Mutating a nanobody against a TetR family regulator domain

The starting design was a 125-residue nanobody that lay across a mostly helical face of its target, the C-terminal domain of a TetR-type transcriptional regulator from Terrabacteria. All structures and binding effects described here were computed, and none were measured. Residues are numbered sequentially along each chain, without an antibody numbering scheme.

Target: MNTAAANETPAEQIKYIALGALEDVRRQPEVFRFYLNLFTQPKLDPVVAKYSKMLMDEQARQFEVQTEMFKKLGVKNPRKRSLYFSSTLQGIMLMFSTYPDNFPLEEVKAQIIEEFCCL

Starting nanobody: QVQLQESGGGLVQPGGSLRLSCAASGFTFRPYIMGWFRQAPGKEREFVAASNRLSGSTNYADSVKGRFTISTDNAKNTVYLQMNSLNSGDTAVYYCAAASPYSLLPDLAKSYEYWGQGTQVTVSS

The predicted pose of the binder on its target:
């Protein structure tokens, strides 16, 4: 199941994931911090547990679609590359969301796109 | 500039059907999560339906399950809401909303960064 826009190349699909995520954190860093708090809390509260599971399940589905993009891009180990991309992207989002005044988001955005979206 | 443009609203009799459309333009990324919310006069905005085009997930409010169907046209960056078996409780302004894949709670309005201006749906006999 590939729900990305028709006619996009795998490189464009990966680029759009990064651009979208970084634009969201730029506009509303507090929303990303809310998701982090939800993921990192102990799962003792039934409400927290429910939403954490919903987020984890959705992230798992998205990760599988993203891994297929890397497979189509032709990288050596698509799953490891997809993990590295997601880890790098989330790290950038974390840094910006906590240090927005001193984090060079546009430069780092260009760097992650160059690293992952061009062979 | 980012724009979401709803269309397809109007007046319909109880039991009737309408199809809403929302076209997205001006994004420098793909808005993989698109959703519909509605607001009746004097009430808070409430979730209706959402589609996550990256994961393939769809979500519906309990009040519309079985009657409304969300769908997408990936080539046109457009989301549709097919509304069947309409009743007076469905009368509201319907808003389209969009977010990236990291906005993962699709039934929460705060998960959406972009909103349309709304289209009126009126169900009256």
């Amino acid at each position: 199941m590939n729900t990305a826009a028709a006619n996009e190349t795998p490189a464009e699909q990966i680029k759009y994931i990064a651009l979208g995520a970084l634009e969201d954190v730029r506009r509303q860093p507090e929303v990303f911090r809310f998701y982090l708090n939800l993921f990192t809390q102990p799962k003792l509260d039934p409400v927290v547990a429910k939403y954490s599971k919903m987020l984890m399940d959705e992230q798992a589905r998205q990760f599988e679609v993203q891994t297929e993009m890397f497979k189509k891009l032709g990288v050596k180990n698509p799953r490891k590359r997809s993990l590295y991309f997601s880890s790098t992207l989330q790290g950038i989002m974390l840094m910006f969301s906590t240090y927005p005044d001193n984090f060079p988001l546009e430069e780092v955005k260009a760097q992650i796109i160059e690293e992952f979206c061009c062979l | 500039q980012v724009q979401l443009q709803e269309s397809g609203g109007g007046l319909v009799q109880p039991g009737g059907s309408l199809r809403l459309s929302c076209a997205a333009s001006g994004f420098t990324f793909r808005p993989y999560i698109m959703g519909w919310f509605r607001q009746a006069p004097g009430k808070e905005r409430e979730f209706v339906a959402a589609s996550n085009r990256l994961s393939g997930s769809t979500n519906y409010a309990d009040s519309v399950k079985g009657r409304f169907t969300i769908s997408t046209d990936n080539a046109k960056n457009t989301v549709y809401l097919q509304m069947n078996s309409l009743n007076s409780g469905d009368t509201a302004v319907y808003y389209c909303a969009a977010a990236s894949p990291y906005s993962l709670l699709p039934d929460l309005a705060k998960s959406y960064e972009y909103w349309g201006q709304g289209t009126q749906v009126t169900v009256s006999s």

In CDR1, F29 rested on the target's L19, G20 and E23, and R30 formed a salt bridge with its E8. In CDR2, L54 lay against the target's I17, Q62 and V65, while N52, S55 and S57 hydrogen bonded to its E58. CDR3 covered a broad area, from the target's G20, D24 and R27 to its Y35, L55 and M93. Each trial was made from, and compared with, the best design so far, called the parent sequence.

Trial 1 introduced Y32K/S57K. Y32, in CDR1, had only grazed the target's E8, Q13, Y16 and I17, while S57 hydrogen bonded to its E58 and R61. In our computational screen, the pair was predicted to weaken binding. The variant had no reliable pose. A lysine at 57 may have been repelled by R61, but the two mutations could not be judged separately.

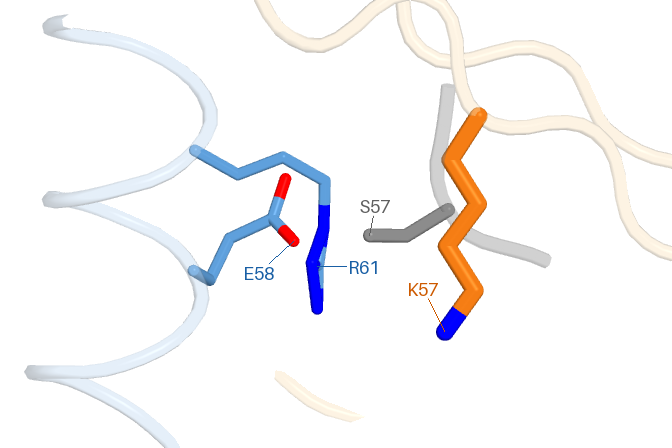
S57K beside the target's E58 and R61, with the old side chain in gray, the new one in orange and target residues in blue. Only one of the repeated predictions is pictured each time, with dashes for its possible hydrogen bonds; the text follows the consensus of the predictions, so the two can differ.

Trial 2 made Y114H in CDR3, where the tyrosine lay against the target's R27. The way I see it, the mutation was close to a non-event for predicted binding. Histidine held no steady contact, and elsewhere S57 lost its hydrogen bond to the target's R61 while L104 reached its Y35. The tyrosine's packing apparently contributed little, and the parent sequence was kept.

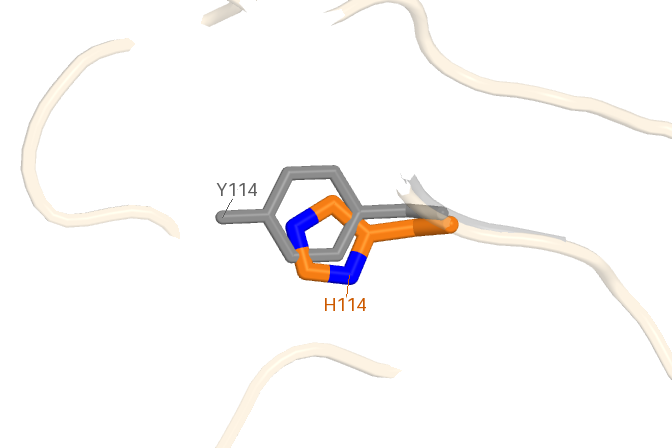
Y114H, with the old binder laid onto the new pose and no target residue near enough to draw.

Trial 3 made S55K. This CDR2 serine hydrogen bonded to the target's E58 and sat against its R61 and Q62. Following the mutation, the target was expected to be bound less well than by the parent sequence. No dependable placement emerged. Although lysine could in principle pair with E58, it was probably too long for a site that also held the positive R61.

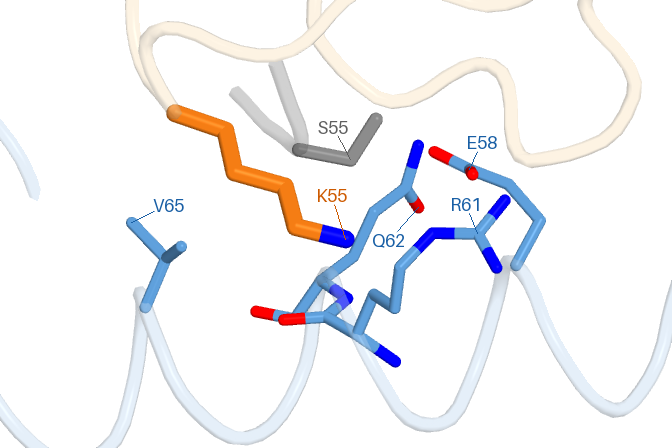
S55K with the target's E58, R61, Q62 and V65.

Trial 4 made P101N in CDR3, where the proline's backbone hydrogen bonded to the target's Q62. The screen predicted stronger binding, and the variant became the parent sequence. N101 lay against the target's D24 and made a backbone hydrogen bond to it. L105 gained contact with the target's M54, while Y102 left its L89 and Q90. Proline restricts the backbone and has no amide hydrogen to donate, so removing it may have let the loop settle differently.

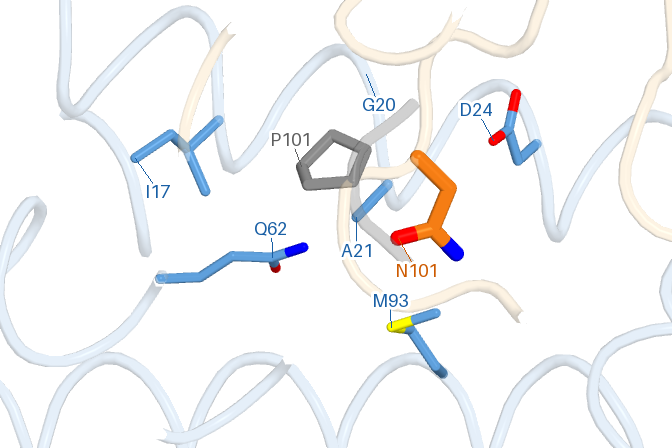
P101N among the target's I17, G20, A21, D24, Q62 and M93.

Trial 5 combined F29L/S100K. F29 covered the target's L19, G20 and E23, and S100, in CDR3, also rested on G20. As I read it, the pair was a loss for predicted binding, and it was dropped. The complex could not be modelled with confidence. Glycine leaves a shallow patch on a helix that lets a partner approach closely. Leucine may have covered it less well than a flat ring, or lysine may have crowded it.

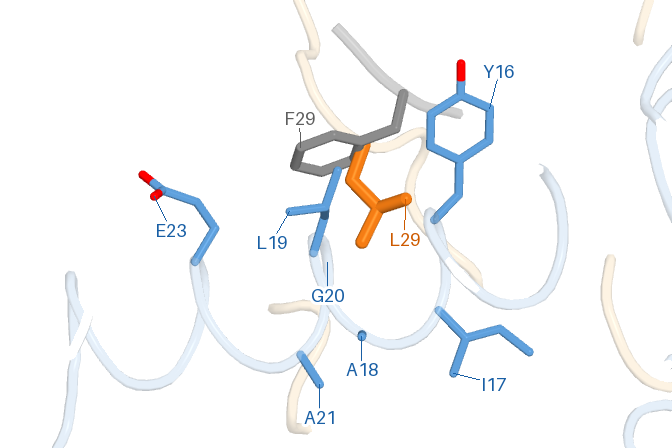
F29L laid onto the earlier design's pose, beside the target's Y16 through A21 and E23.

Trial 6 made L105W in CDR3. The leucine nestled among the target's Y35, Y51, M54 and L55, and its backbone hydrogen bonded to Y35. With this mutation, the target was expected to be held more weakly than by the parent sequence. The variant's position was uncertain. Tryptophan preserved the hydrophobic character, so its bulk and rigid shape were the likely difficulty.

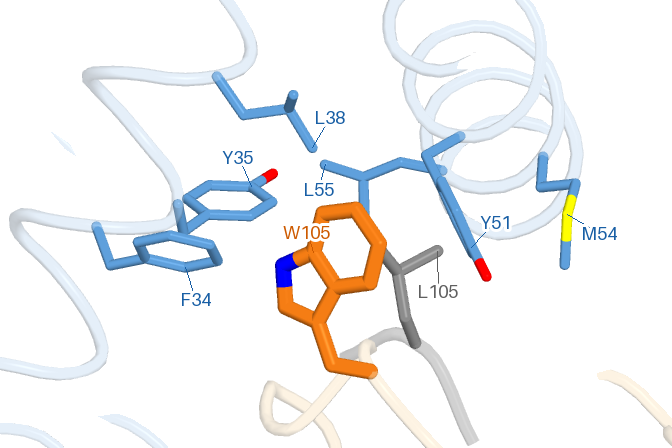
L105W with the target's F34, Y35, L38, Y51, M54 and L55.

Trial 7 made N101L, replacing the asparagine that lay against the target's D24 and bonded to it through the backbone. In the screen, this was predicted to leave binding about the same, so N101 stayed. Leucine packed instead against the target's I17 and Q62. That such different side chains performed alike suggested that the earlier gain owed more to removing proline than to any particular property of asparagine.

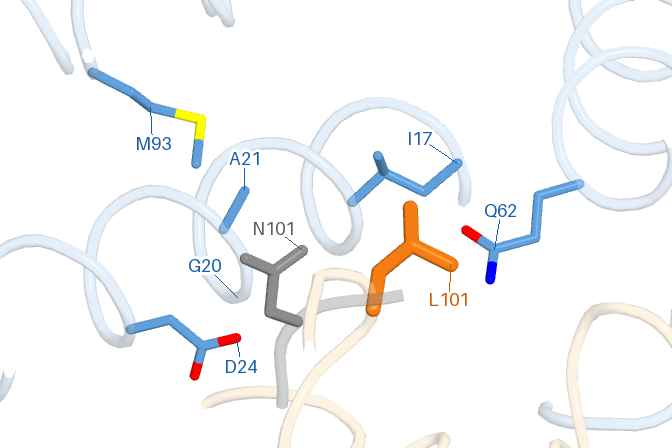
N101L among the target's I17, G20, A21, D24, Q62 and M93.

Trial 8 made L105K, again replacing the leucine among the target's Y35, Y51, M54 and L55. To my eye, this was a large loss for predicted binding. No convincing pose was found. Burying a charge among nonpolar side chains costs it the surrounding water with little in return. Together with the tryptophan result, this implied that the site needed both hydrophobicity and moderate size.

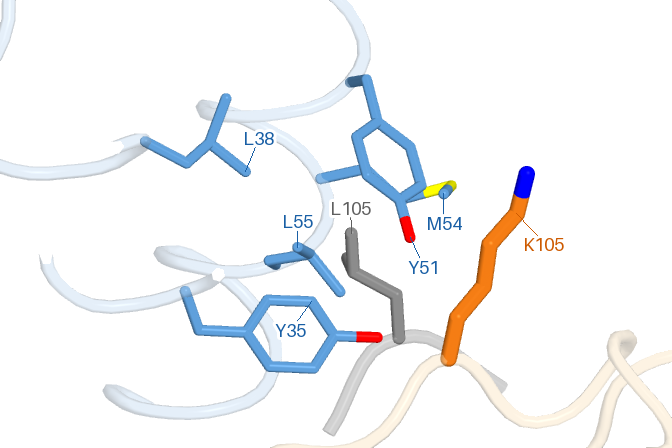
L105K with the target's Y35, L38, Y51, M54 and L55.

Trial 9 made S57W. In the parent sequence, this serine hydrogen bonded to the target's E58 and touched its R61. After the mutation, the target was expected to be bound far less well. The model gave no trustworthy arrangement. A large ring probably could not stand in for a small hydroxyl beside these charged residues, a reading also consistent with the earlier variant carrying lysine here.

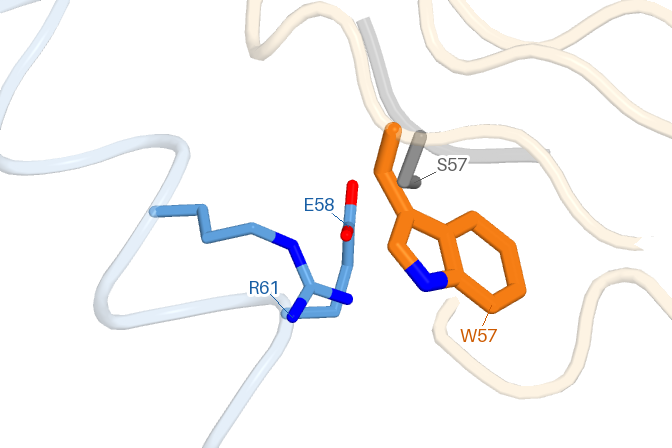
S57W beside the target's E58 and R61.

Trial 10 combined Y32L/L54S. Y32 now lay against the target's I17, and L54 contacted its I17, Q62 and V65. The screen predicted much weaker binding, and the parent sequence stood. The nanobody could not be placed reliably. Both mutations shrank side chains that met I17, plausibly uncovering a hydrophobic patch, though neither could be assigned the loss alone.

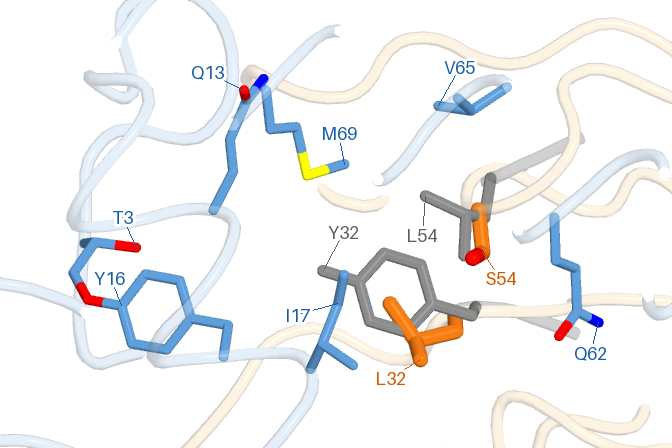
Y32L/L54S with the target's T3, Q13, Y16, I17, Q62, V65 and M69.

Trial 11 combined G56S in CDR2 with Y112F in CDR3. Neither original residue held a steady contact with the target. In my reading, the pair was a large loss for predicted binding. The pose was unresolved, and the contacts did not explain the result. Glycine may have permitted a turn in CDR2, or the tyrosine hydroxyl may have supported the shape of CDR3.

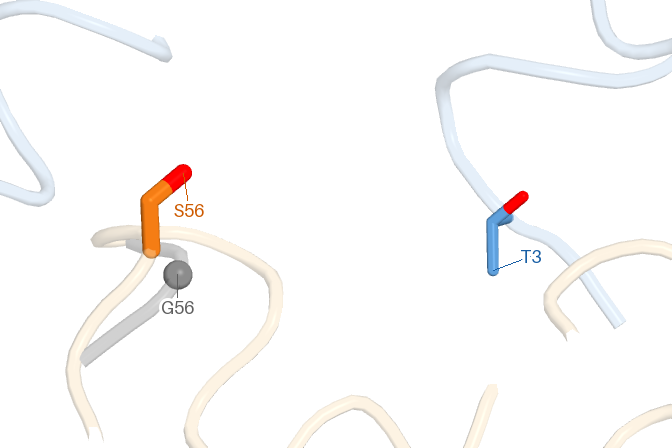
G56S near the target's T3.

Trial 12 combined S103N/S111P in CDR3. S103 only brushed the target's L55, Q59 and Q62, while S111 hydrogen bonded to its Y35. Following these mutations, the target was expected to be bound about as well as by the parent sequence, which was retained. N103 rested on the target's Q59, and P111 on its V31 and Y35, while K110 lost contact with its F34. The new packing may have roughly offset what was given up.

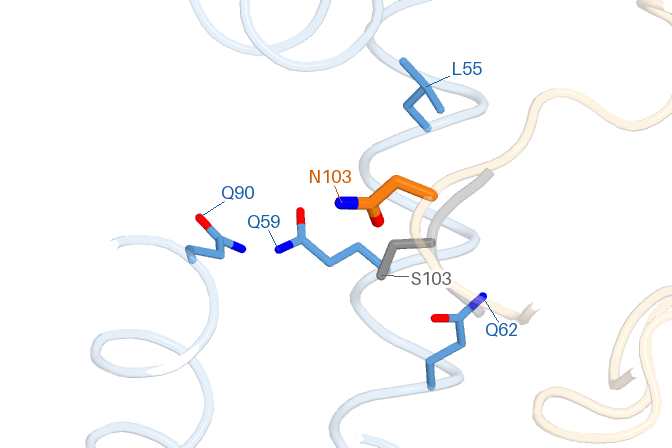
S103N with the target's L55, Q59, Q62 and Q90.

Trial 13 made L54P, replacing the CDR2 leucine that lay against the target's I17, Q62 and V65. In the screen, it was predicted to weaken binding greatly. No credible pose resulted. Like the serine tried here earlier, proline lacks leucine's reach toward I17 and V65, and it may also have distorted the loop.

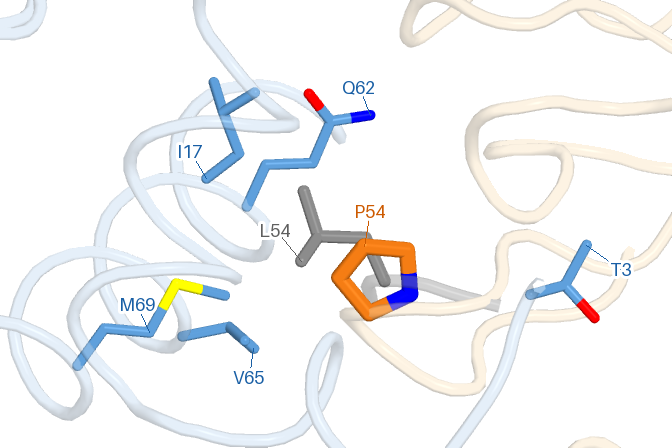
L54P with the target's T3, I17, Q62, V65 and M69.

Trial 14 made S100T, at the serine resting on the target's G20. The way I see it, this was a large gain for predicted binding, and the variant became the parent sequence. Threonine kept the packing and added a hydrogen bond to the backbone of G20. N101 gained a hydrogen bond to the target's D24, and Y32 reached its Y16 and bonded to the backbone of I17, although R30 lost its salt bridge with E8. The added methyl group probably helped orient the hydroxyl while remaining small enough for this close approach, which the lysine of trial 5 may not have been.

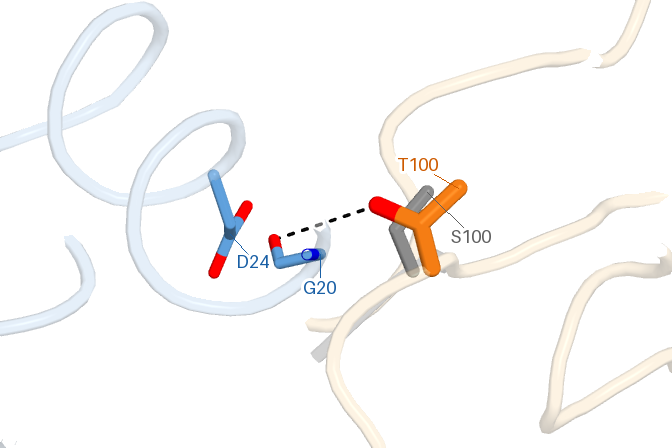
S100T beside the target's G20 and D24.

Trial 15 combined Y102D/E113S in CDR3. Y102 lay against the target's I17 and Q62 and hydrogen bonded to its Q66 and, through the backbone, Q62. E113 sat against the target's D24, close to a like charge. With these mutations, the target was expected to be bound better, and both were carried forward. D102 only skimmed the surface, while S113 touched the target's Q28 and made a backbone hydrogen bond to its R27. Y32 traded its contacts with the target's I17 for packing and a hydrogen bond at E8. Relief of repulsion near D24 was a plausible cause, but neither mutation was tested alone.

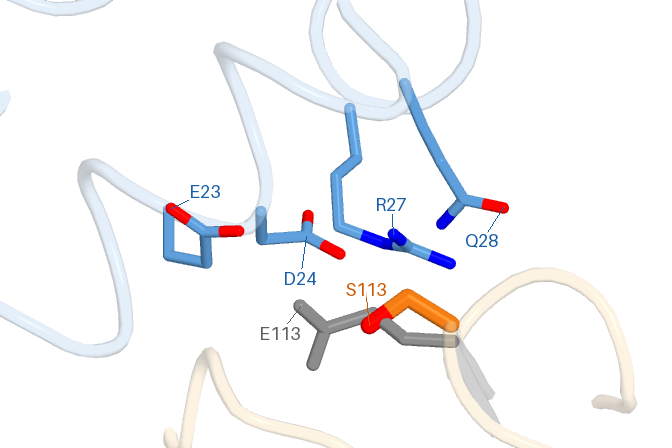
E113S with the target's E23, D24, R27 and Q28.

The best design overall carried S100T/P101N/Y102D/E113S, all in CDR3. Its predicted binding was far better than that of the start, although the modelled interface was only moderately confident.

Final nanobody: QVQLQESGGGLVQPGGSLRLSCAASGFTFRPYIMGWFRQAPGKEREFVAASNRLSGSTNYADSVKGRFTISTDNAKNTVYLQMNSLNSGDTAVYYCAAATNDSLLPDLAKSYSYWGQGTQVTVSS

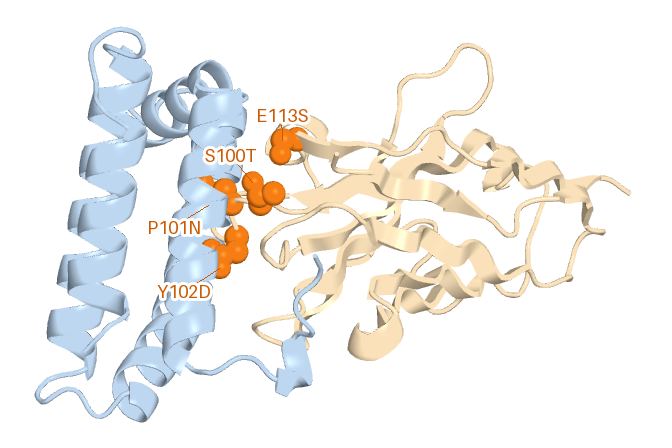
The final complex, with the target in pale blue, the binder in pale orange and side chains that differ from the start as orange spheres.

For this target, the predictions favored a threonine at binder position 100, bonded to the backbone of the target's G20, followed by a residue other than proline at 101, where asparagine and leucine served similarly. They favored leucine at 105 against the target's Y35, M54 and L55, and leucine at 54 against its I17 and V65. Small polar residues at 55 and 57 suited the target's E58 and R61. Paired mutations gave weaker support for keeping aromatics at 29 and 32, keeping G56 and Y112, and placing a neutral residue at 113, away from a charge clash with the target's D24. Positions 103, 111 and 114 appeared more tolerant. The predictions disfavored bulk or charge at 105, long or large side chains at 55 and 57, and proline at 54.